A binder at this site has to meet several kinds of chemistry at once. The target, a polymerase nucleotidyl transferase domain-containing protein from Sulfuracidifex tepidarius, presents acidic side chains that are costly to strip of water, hydrophobic groups, and an exposed strand edge with backbone hydrogen bonds to offer. The starting design is a 70-residue minibinder. All structures and outcomes here are computed, with the effect of each change judged from a predicted interface and not from experiment.

Target sequence: MSLKRQNNNLEEPISHMKNYQQGREKRSEERESEEVREYTSILCRGYSVILFGSRARNTNGPESDYDLLVIGKRCPPTPSSSAVDIHFVDLSSLERCVRDFDLVVIDAFYDGKLICDPLKVGGVRKLVMKRVEGLIRTENGWETV

Starting binder sequence: MRQILFQVKIRPRGERPELLLMLIVARRIARVLRERGIRRQDAIIEIERERRRGSYRYFVRIFYDPRRLQ

Backbone model:
Amino acid sequence: MSLKRQNNNLEEPISHMKNYQQGREKRSEERESEEVREYTSILCRGYSVILFGSRARNTNGPESDYDLLVIGKRCPPTPSSSAVDIHFVDLSSLERCVRDFDLVVIDAFYDGKLICDPLKVGGVRKLVMKRVEGLIRTENGWETV
Amino acid sequence: MRQILFQVKIRPRGERPELLLMLIVARRIARVLRERGIRRQDAIIEIERERRRGSYRYFVRIFYDPRRLQ
């Protein structure tokens, strides 16, 4: 028995709580990831989907949302998970969003991860790369020179 | 003039007055200005808000004259 058995050491209760919190966070994150995969698999039947934001850049924390750019011809169904943050762009508006520097569209094509592309919009990345030519990429945005 | 463009995403716990959300955005703007030596009075700041399910996304555009840097 360690010195902690002396009954006045509060670190054992604190350590026990940290282990419980870590276990709960891991199970919650696994559940969220599964829910996101299920939702995107449904979307991929008719929408092009790009994961962007901190999870795509691998700068996320455990409570970070899954930021999805969803491109299609009509508003997508609402996800069951509150961890999913949808930014919808109508397919017909996509190139205009690039021209007008829609920051979500620019960031998604610049450093997002293409999940699926049944609408064949992957080539828009070339438009984005041209649109940001000469700009400075910062952690969460862009700067002109 | 030069521009700085960025976004701030906020997921509040429960209902929050917009003023409190704007304080968070203001602190982020102040940090961006400080990192670049830009005085608040030398910057023009535009903010657009998008409401999402359970969150807000603020798009910030800062205009400044690089000849007036500290």

In the starting model, the binder's first strand pairs with the target's backbone at W142 and T144, and its L5 and F59 rest against the target's F101 and L103/V104, respectively. Binder residues K9, R11 and R57 form salt bridges within the target's cluster of D65, D67 and D85. Each step below alters the binder and is compared with the baseline, the best design up to that point.

The first step, I4V, leaves predicted binding about the same. This residue in the binder's first strand lies against the target's E143, and valine keeps the contact with one carbon fewer. That carbon appears to add little, and the baseline retains I4.

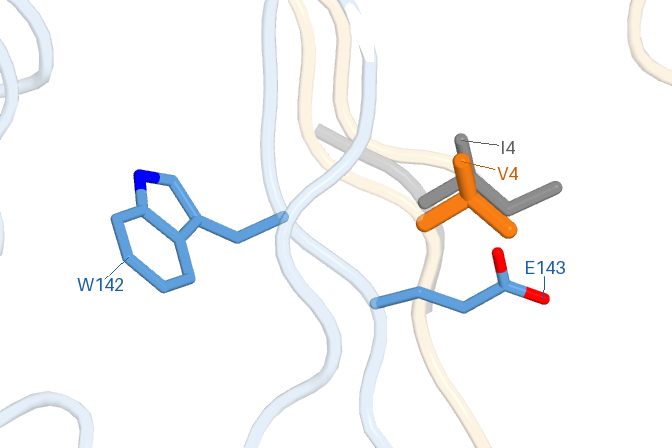
The binder's I4V replacement beside target residues W142 and E143, with the old side chain in gray, the new one in orange and the target in blue. These views use one predicted model apiece and draw its polar contacts as dashes; the description keeps to bonds found in a majority of the models.

Combining Q3I with F6L gives a poorer predicted binder, and neither is kept. Isoleucine preserves the hydrogen bonds that position 3 makes to the target's T144, while leucine, like the phenylalanine before it, only grazes the target's L103, N140 and G141. The binder's R36 and R52 even gain contacts. The interface therefore does not explain the decline, which cannot be assigned to either replacement alone.

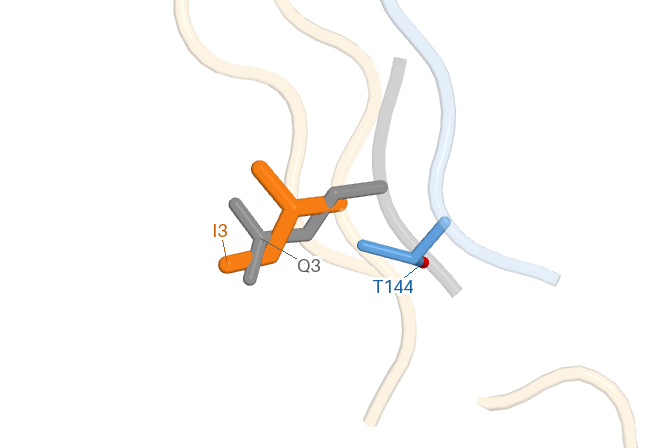
Binder replacement Q3I next to the target's T144.

With Q7T, the design is neither a better nor a poorer predicted binder. Glutamine in the first strand packs against the target's L103, whereas the shorter threonine hardly reaches L103 or N140. Elsewhere, the binder's R52 gains a salt bridge to the target's D85. Either the lost packing is minor or such shifts offset it, and Q7 stays.

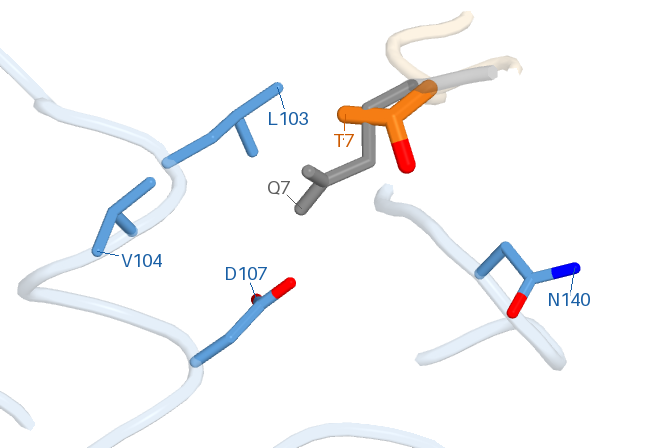
Binder replacement Q7T with target residues L103, V104, D107 and N140.

F6Y makes no appreciable difference to the prediction. Both rings have only marginal contact with the target's L103, N140 and G141, and the added hydroxyl finds no partner on the target. The starting design remains the baseline.

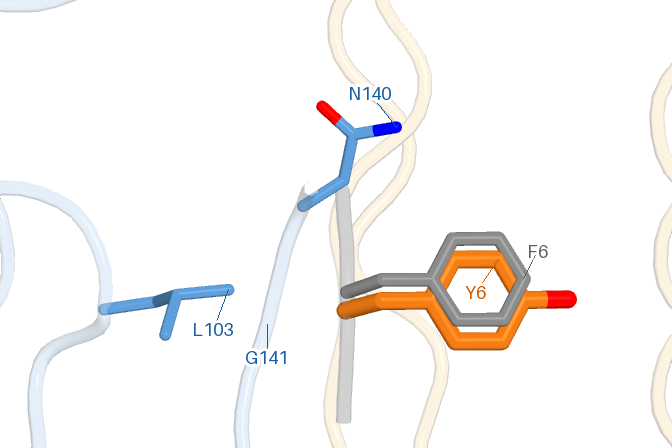
Binder replacement F6Y near the target's L103, N140 and G141.

The next step pairs L5W with G54T and yields a better predicted binder. Leucine at position 5 packs only against the target's F101. Tryptophan keeps that contact and the backbone hydrogen bond to W142, and also spreads across the target's L135, W142, E143 and T144, plausibly because its broad, flat ring can cover more of this surface. In a binder loop, threonine touches the target's S82, where glycine had no persistent contact. The step does not separate the two contributions, and both replacements enter the baseline.

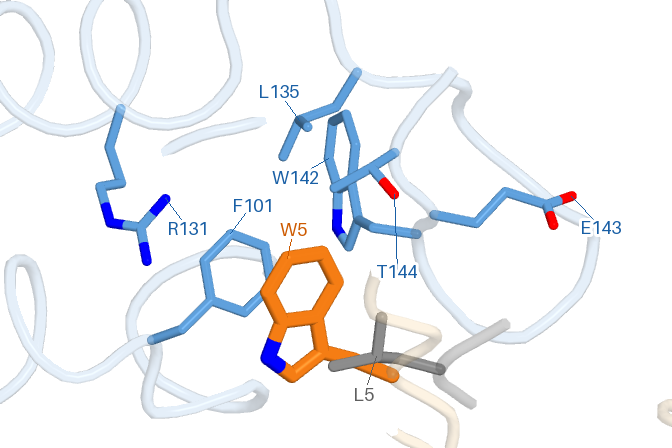
Binder replacement L5W among target residues F101, R131, L135, W142, E143 and T144.

Predicted binding is essentially unchanged by Q3E. The hydrogen bonds to the target's T144 use the binder's backbone, so glutamate makes them just as glutamine does. The binder's R61 loses its hydrogen bonds to the backbone of target D100 and F101, with no evident net cost. Q3 is retained.

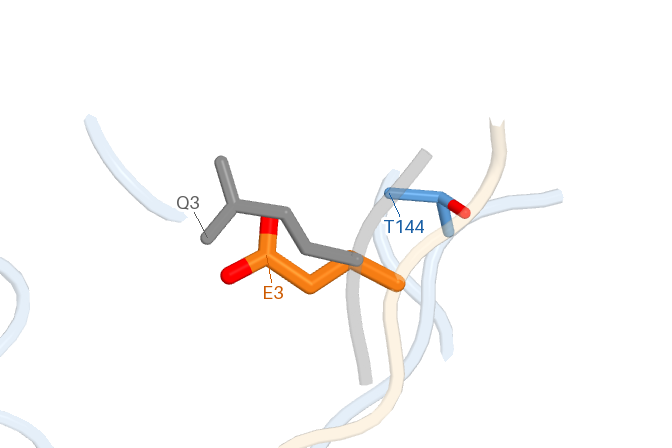
Binder replacement Q3E alongside the target's T144.

R40L also produces a design on a par with the baseline, and it is not adopted. Neither arginine nor leucine at this loop position has a lasting contact with the target, which probably explains why removing the charge matters so little.

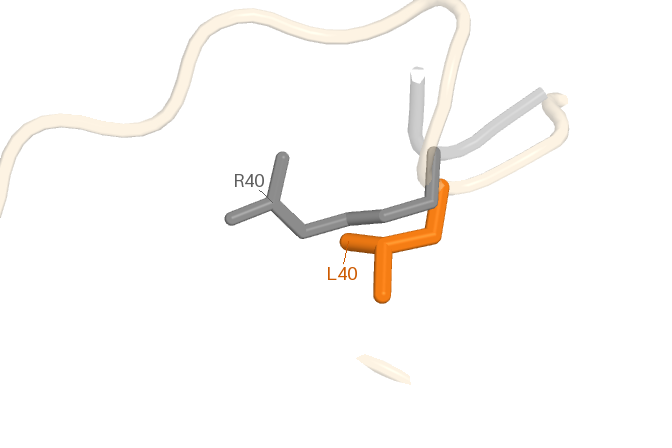
Binder replacement R40L, with no target residue close enough to be drawn.

Making W5L and R57T together results in a much poorer predicted binder. Leucine shrinks the packing at position 5 back to the target's F101 alone. In the binder's third strand, threonine gives up arginine's salt bridges to the target's D67 and D85 and its packing on H87, apparently being too short to reach them. Two separate patches lose contacts at once, so their shares of the decline are unknown. The baseline keeps W5 and R57.

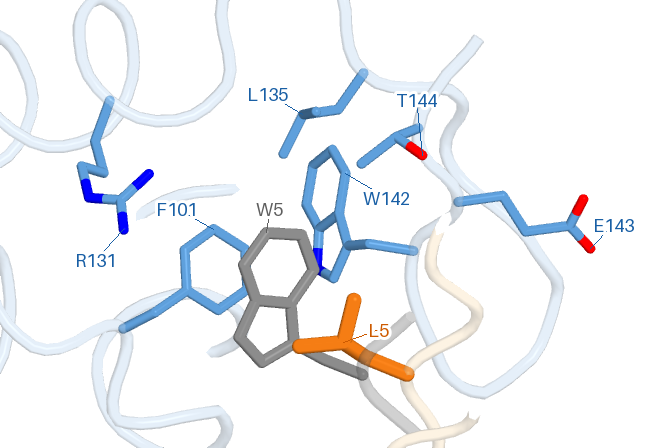
Binder replacement W5L with the target's F101, R131, L135 and W142 to T144.

The combination of W5R and T54K is a poorer predicted binder and is discarded. Arginine still touches the target's F101 but loses the rest of tryptophan's packing, and it brings a positive charge close to the target's R131. Lysine at position 54 maintains the contact with the target's S82. The contacts point to position 5 as the likelier cause, although a cost from the lysine cannot be excluded.

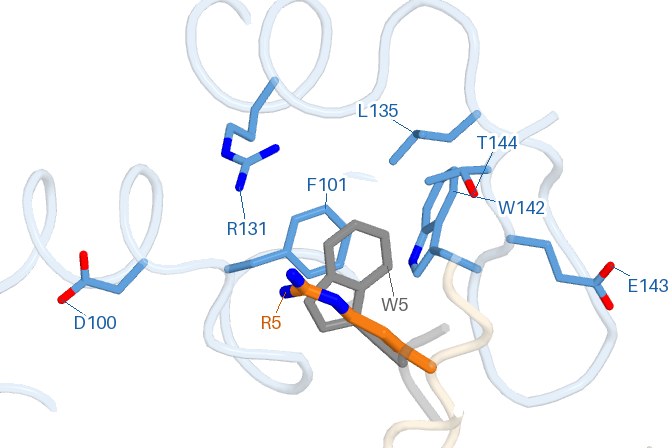
Binder replacement W5R amid target residues including F101, R131, L135 and W142.

F59I makes the design a poorer predicted binder. From the third strand, phenylalanine lies against the target's L103 and V104, while isoleucine only brushes L103. New polar contacts from the binder's Q7 and K9 do not compensate. Hydrophobic character alone seems insufficient here without the ring's reach and shape, so F59 stays.

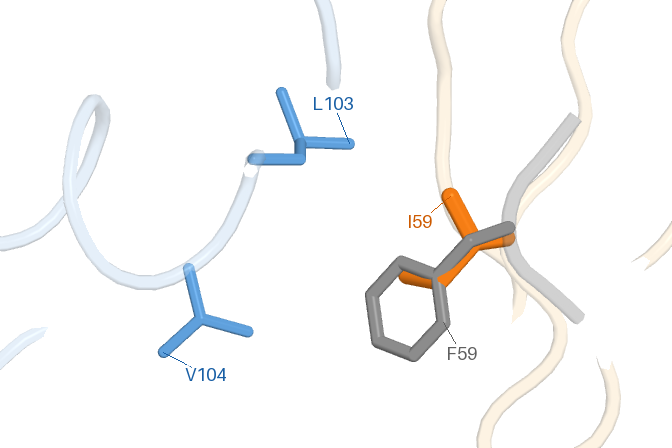
Binder replacement F59I facing the target's L103 and V104.

A better predicted binder comes from R57Y. Arginine forms salt bridges with the target's D67 and D85 and packs against H87. Tyrosine hydrogen-bonds to the same two aspartates and packs against both D85 and H87, while the binder's nearby R53 and T54 gain contacts with the target's S82, A83 and D85. The result suggests that these acids do not require a positive charge at position 57, and that a hydrogen-bond donor on a rigid ring fits them better. Y57 joins the baseline.

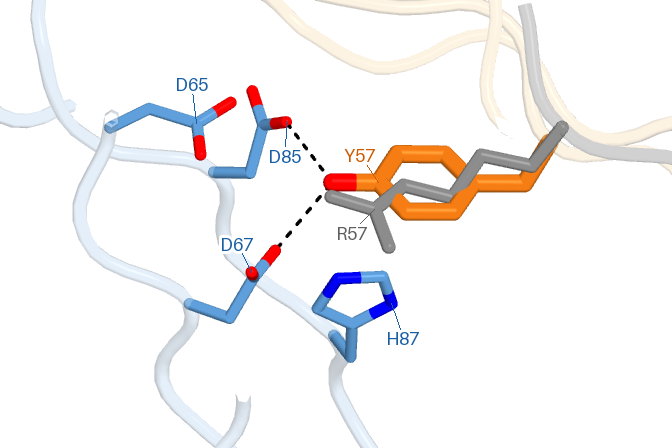
Binder replacement R57Y with target residues D65, D67, D85 and H87.

On its own, W5M gives a much poorer predicted binder and is dropped. Methionine keeps the backbone hydrogen bond and packs against the target's F101 and W142, but no longer covers L135, E143 or T144. Some contacts of the binder's R52 and R53 also shift. This step isolates the importance of W5, and together with the leucine and arginine variants it suggests that the breadth of the indole ring is what counts.

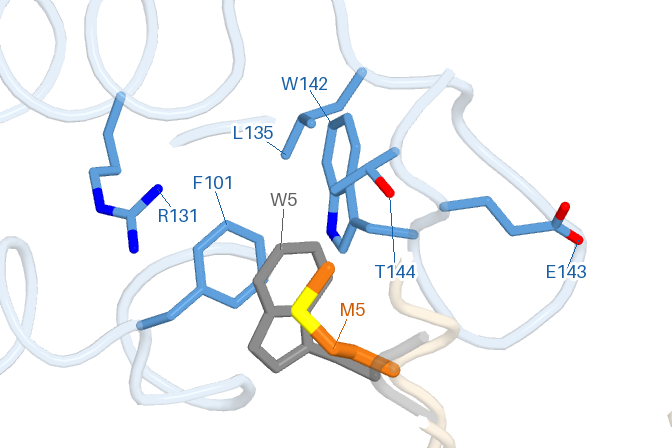
Binder replacement W5M against the target's F101, R131, L135 and W142 to T144.

When R11E accompanies R53L, the design is a poorer predicted binder, and both loop arginines are retained. Glutamate at position 11 loses a hydrogen bond to the backbone of the target's E63 and places a negative charge near its D65 and D85. Leucine at position 53 hardly contacts the target's D85, whereas arginine hydrogen-bonds to the P79 backbone, packs against S82 and bonds to D85 through its own backbone. Charge repulsion and a looser loop are both plausible causes, and this step cannot distinguish them.

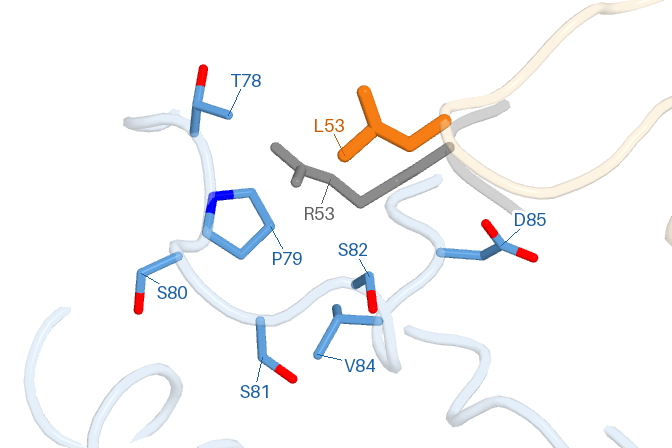
Binder replacement R53L beside the target's T78 to S82, V84 and D85.

R53H leaves the design level with the baseline as a predicted binder. Histidine keeps the backbone hydrogen bond to the target's D85 and bonds to the backbone of target S81 in place of P79. Another polar side chain can apparently do arginine's job here, but with no gain, R53 stays.

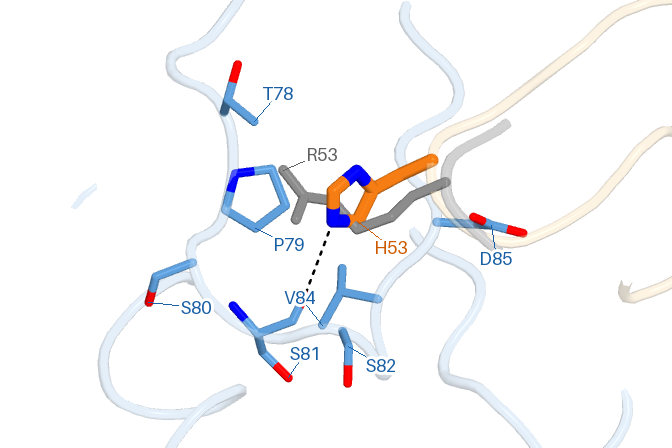
Binder replacement R53H near the target's T78 to S82, V84 and D85.

Q3S with R52F produces a much poorer predicted binder, and the baseline is unchanged. Serine preserves the hydrogen bonds to the target's T144. Phenylalanine packs against the target's H87 but forfeits arginine's packing on D85 and its hydrogen bond to the I86 backbone, and the binder's R53 and T54 lose packing as well. Disruption of this loop is the more likely explanation, though neither replacement is tested alone.

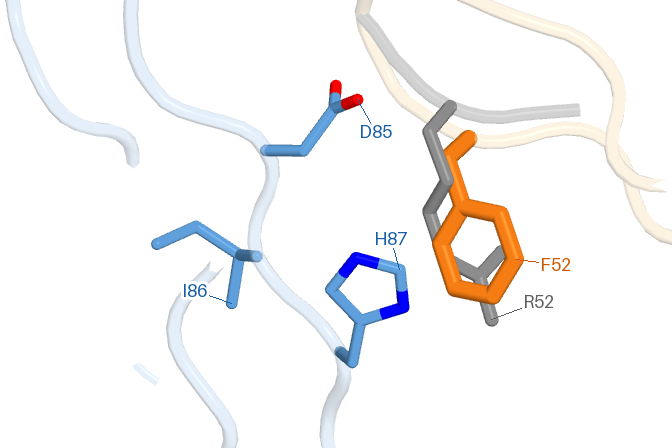
Binder replacement R52F with target residues D85, I86 and H87.

With E50R, the design becomes a better predicted binder. Glutamate in the binder's second strand has no stable contact with the target, while arginine forms a salt bridge with the target's D102. The charge reversal likely helps by adding this pair and by removing a negative charge from the vicinity of an acidic surface. The replacement is carried forward.

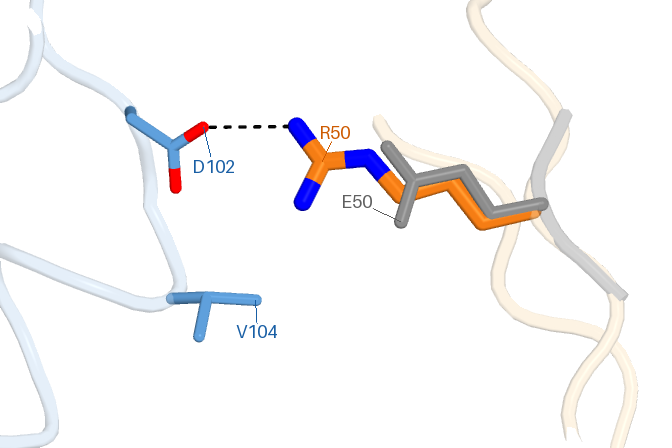
Binder replacement E50R with the target's D102 and V104.

The best design overall carries L5W, G54T, R57Y and E50R. It is a much better predicted binder than the starting design, and its interface is modelled with confidence.

Final binder sequence: MRQIWFQVKIRPRGERPELLLMLIVARRIARVLRERGIRRQDAIIEIERRRRRTSYYYFVRIFYDPRRLQ

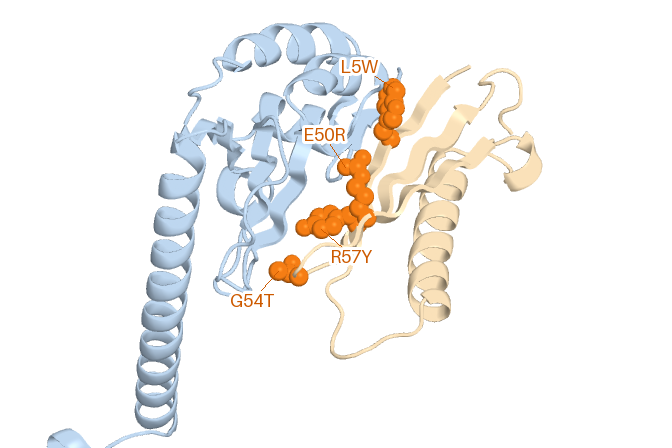
The whole final complex, with the target in pale blue, the binder in pale orange and the side chains that differ from the start as orange spheres.

For this target, the predictions favor two aromatic anchors on a binder whose first strand pairs with the target's N140 to T144 edge. Tryptophan at binder position 5 covers the surface around the target's F101, L135 and W142, and phenylalanine at 59 covers its L103 and V104. At the acidic surface, the predictions favor tyrosine at 57 for the target's D67, D85 and H87, and arginine at 50 for its D102. With less certainty, since the evidence comes from paired replacements, they favor a polar loop with arginine at 52, arginine or histidine at 53 and threonine at 54, together with arginine at 11. Binder positions 3, 4, 6, 7 and 40 tolerate the single replacements tried, without benefit.

The clearest thing to avoid is trading either aromatic anchor for a slimmer side chain. The paired steps also caution against a positive charge at binder position 5 near the target's R131, a negative charge at 11 near its D65 and D85, a short side chain at 57, and nonpolar residues at 52 or 53.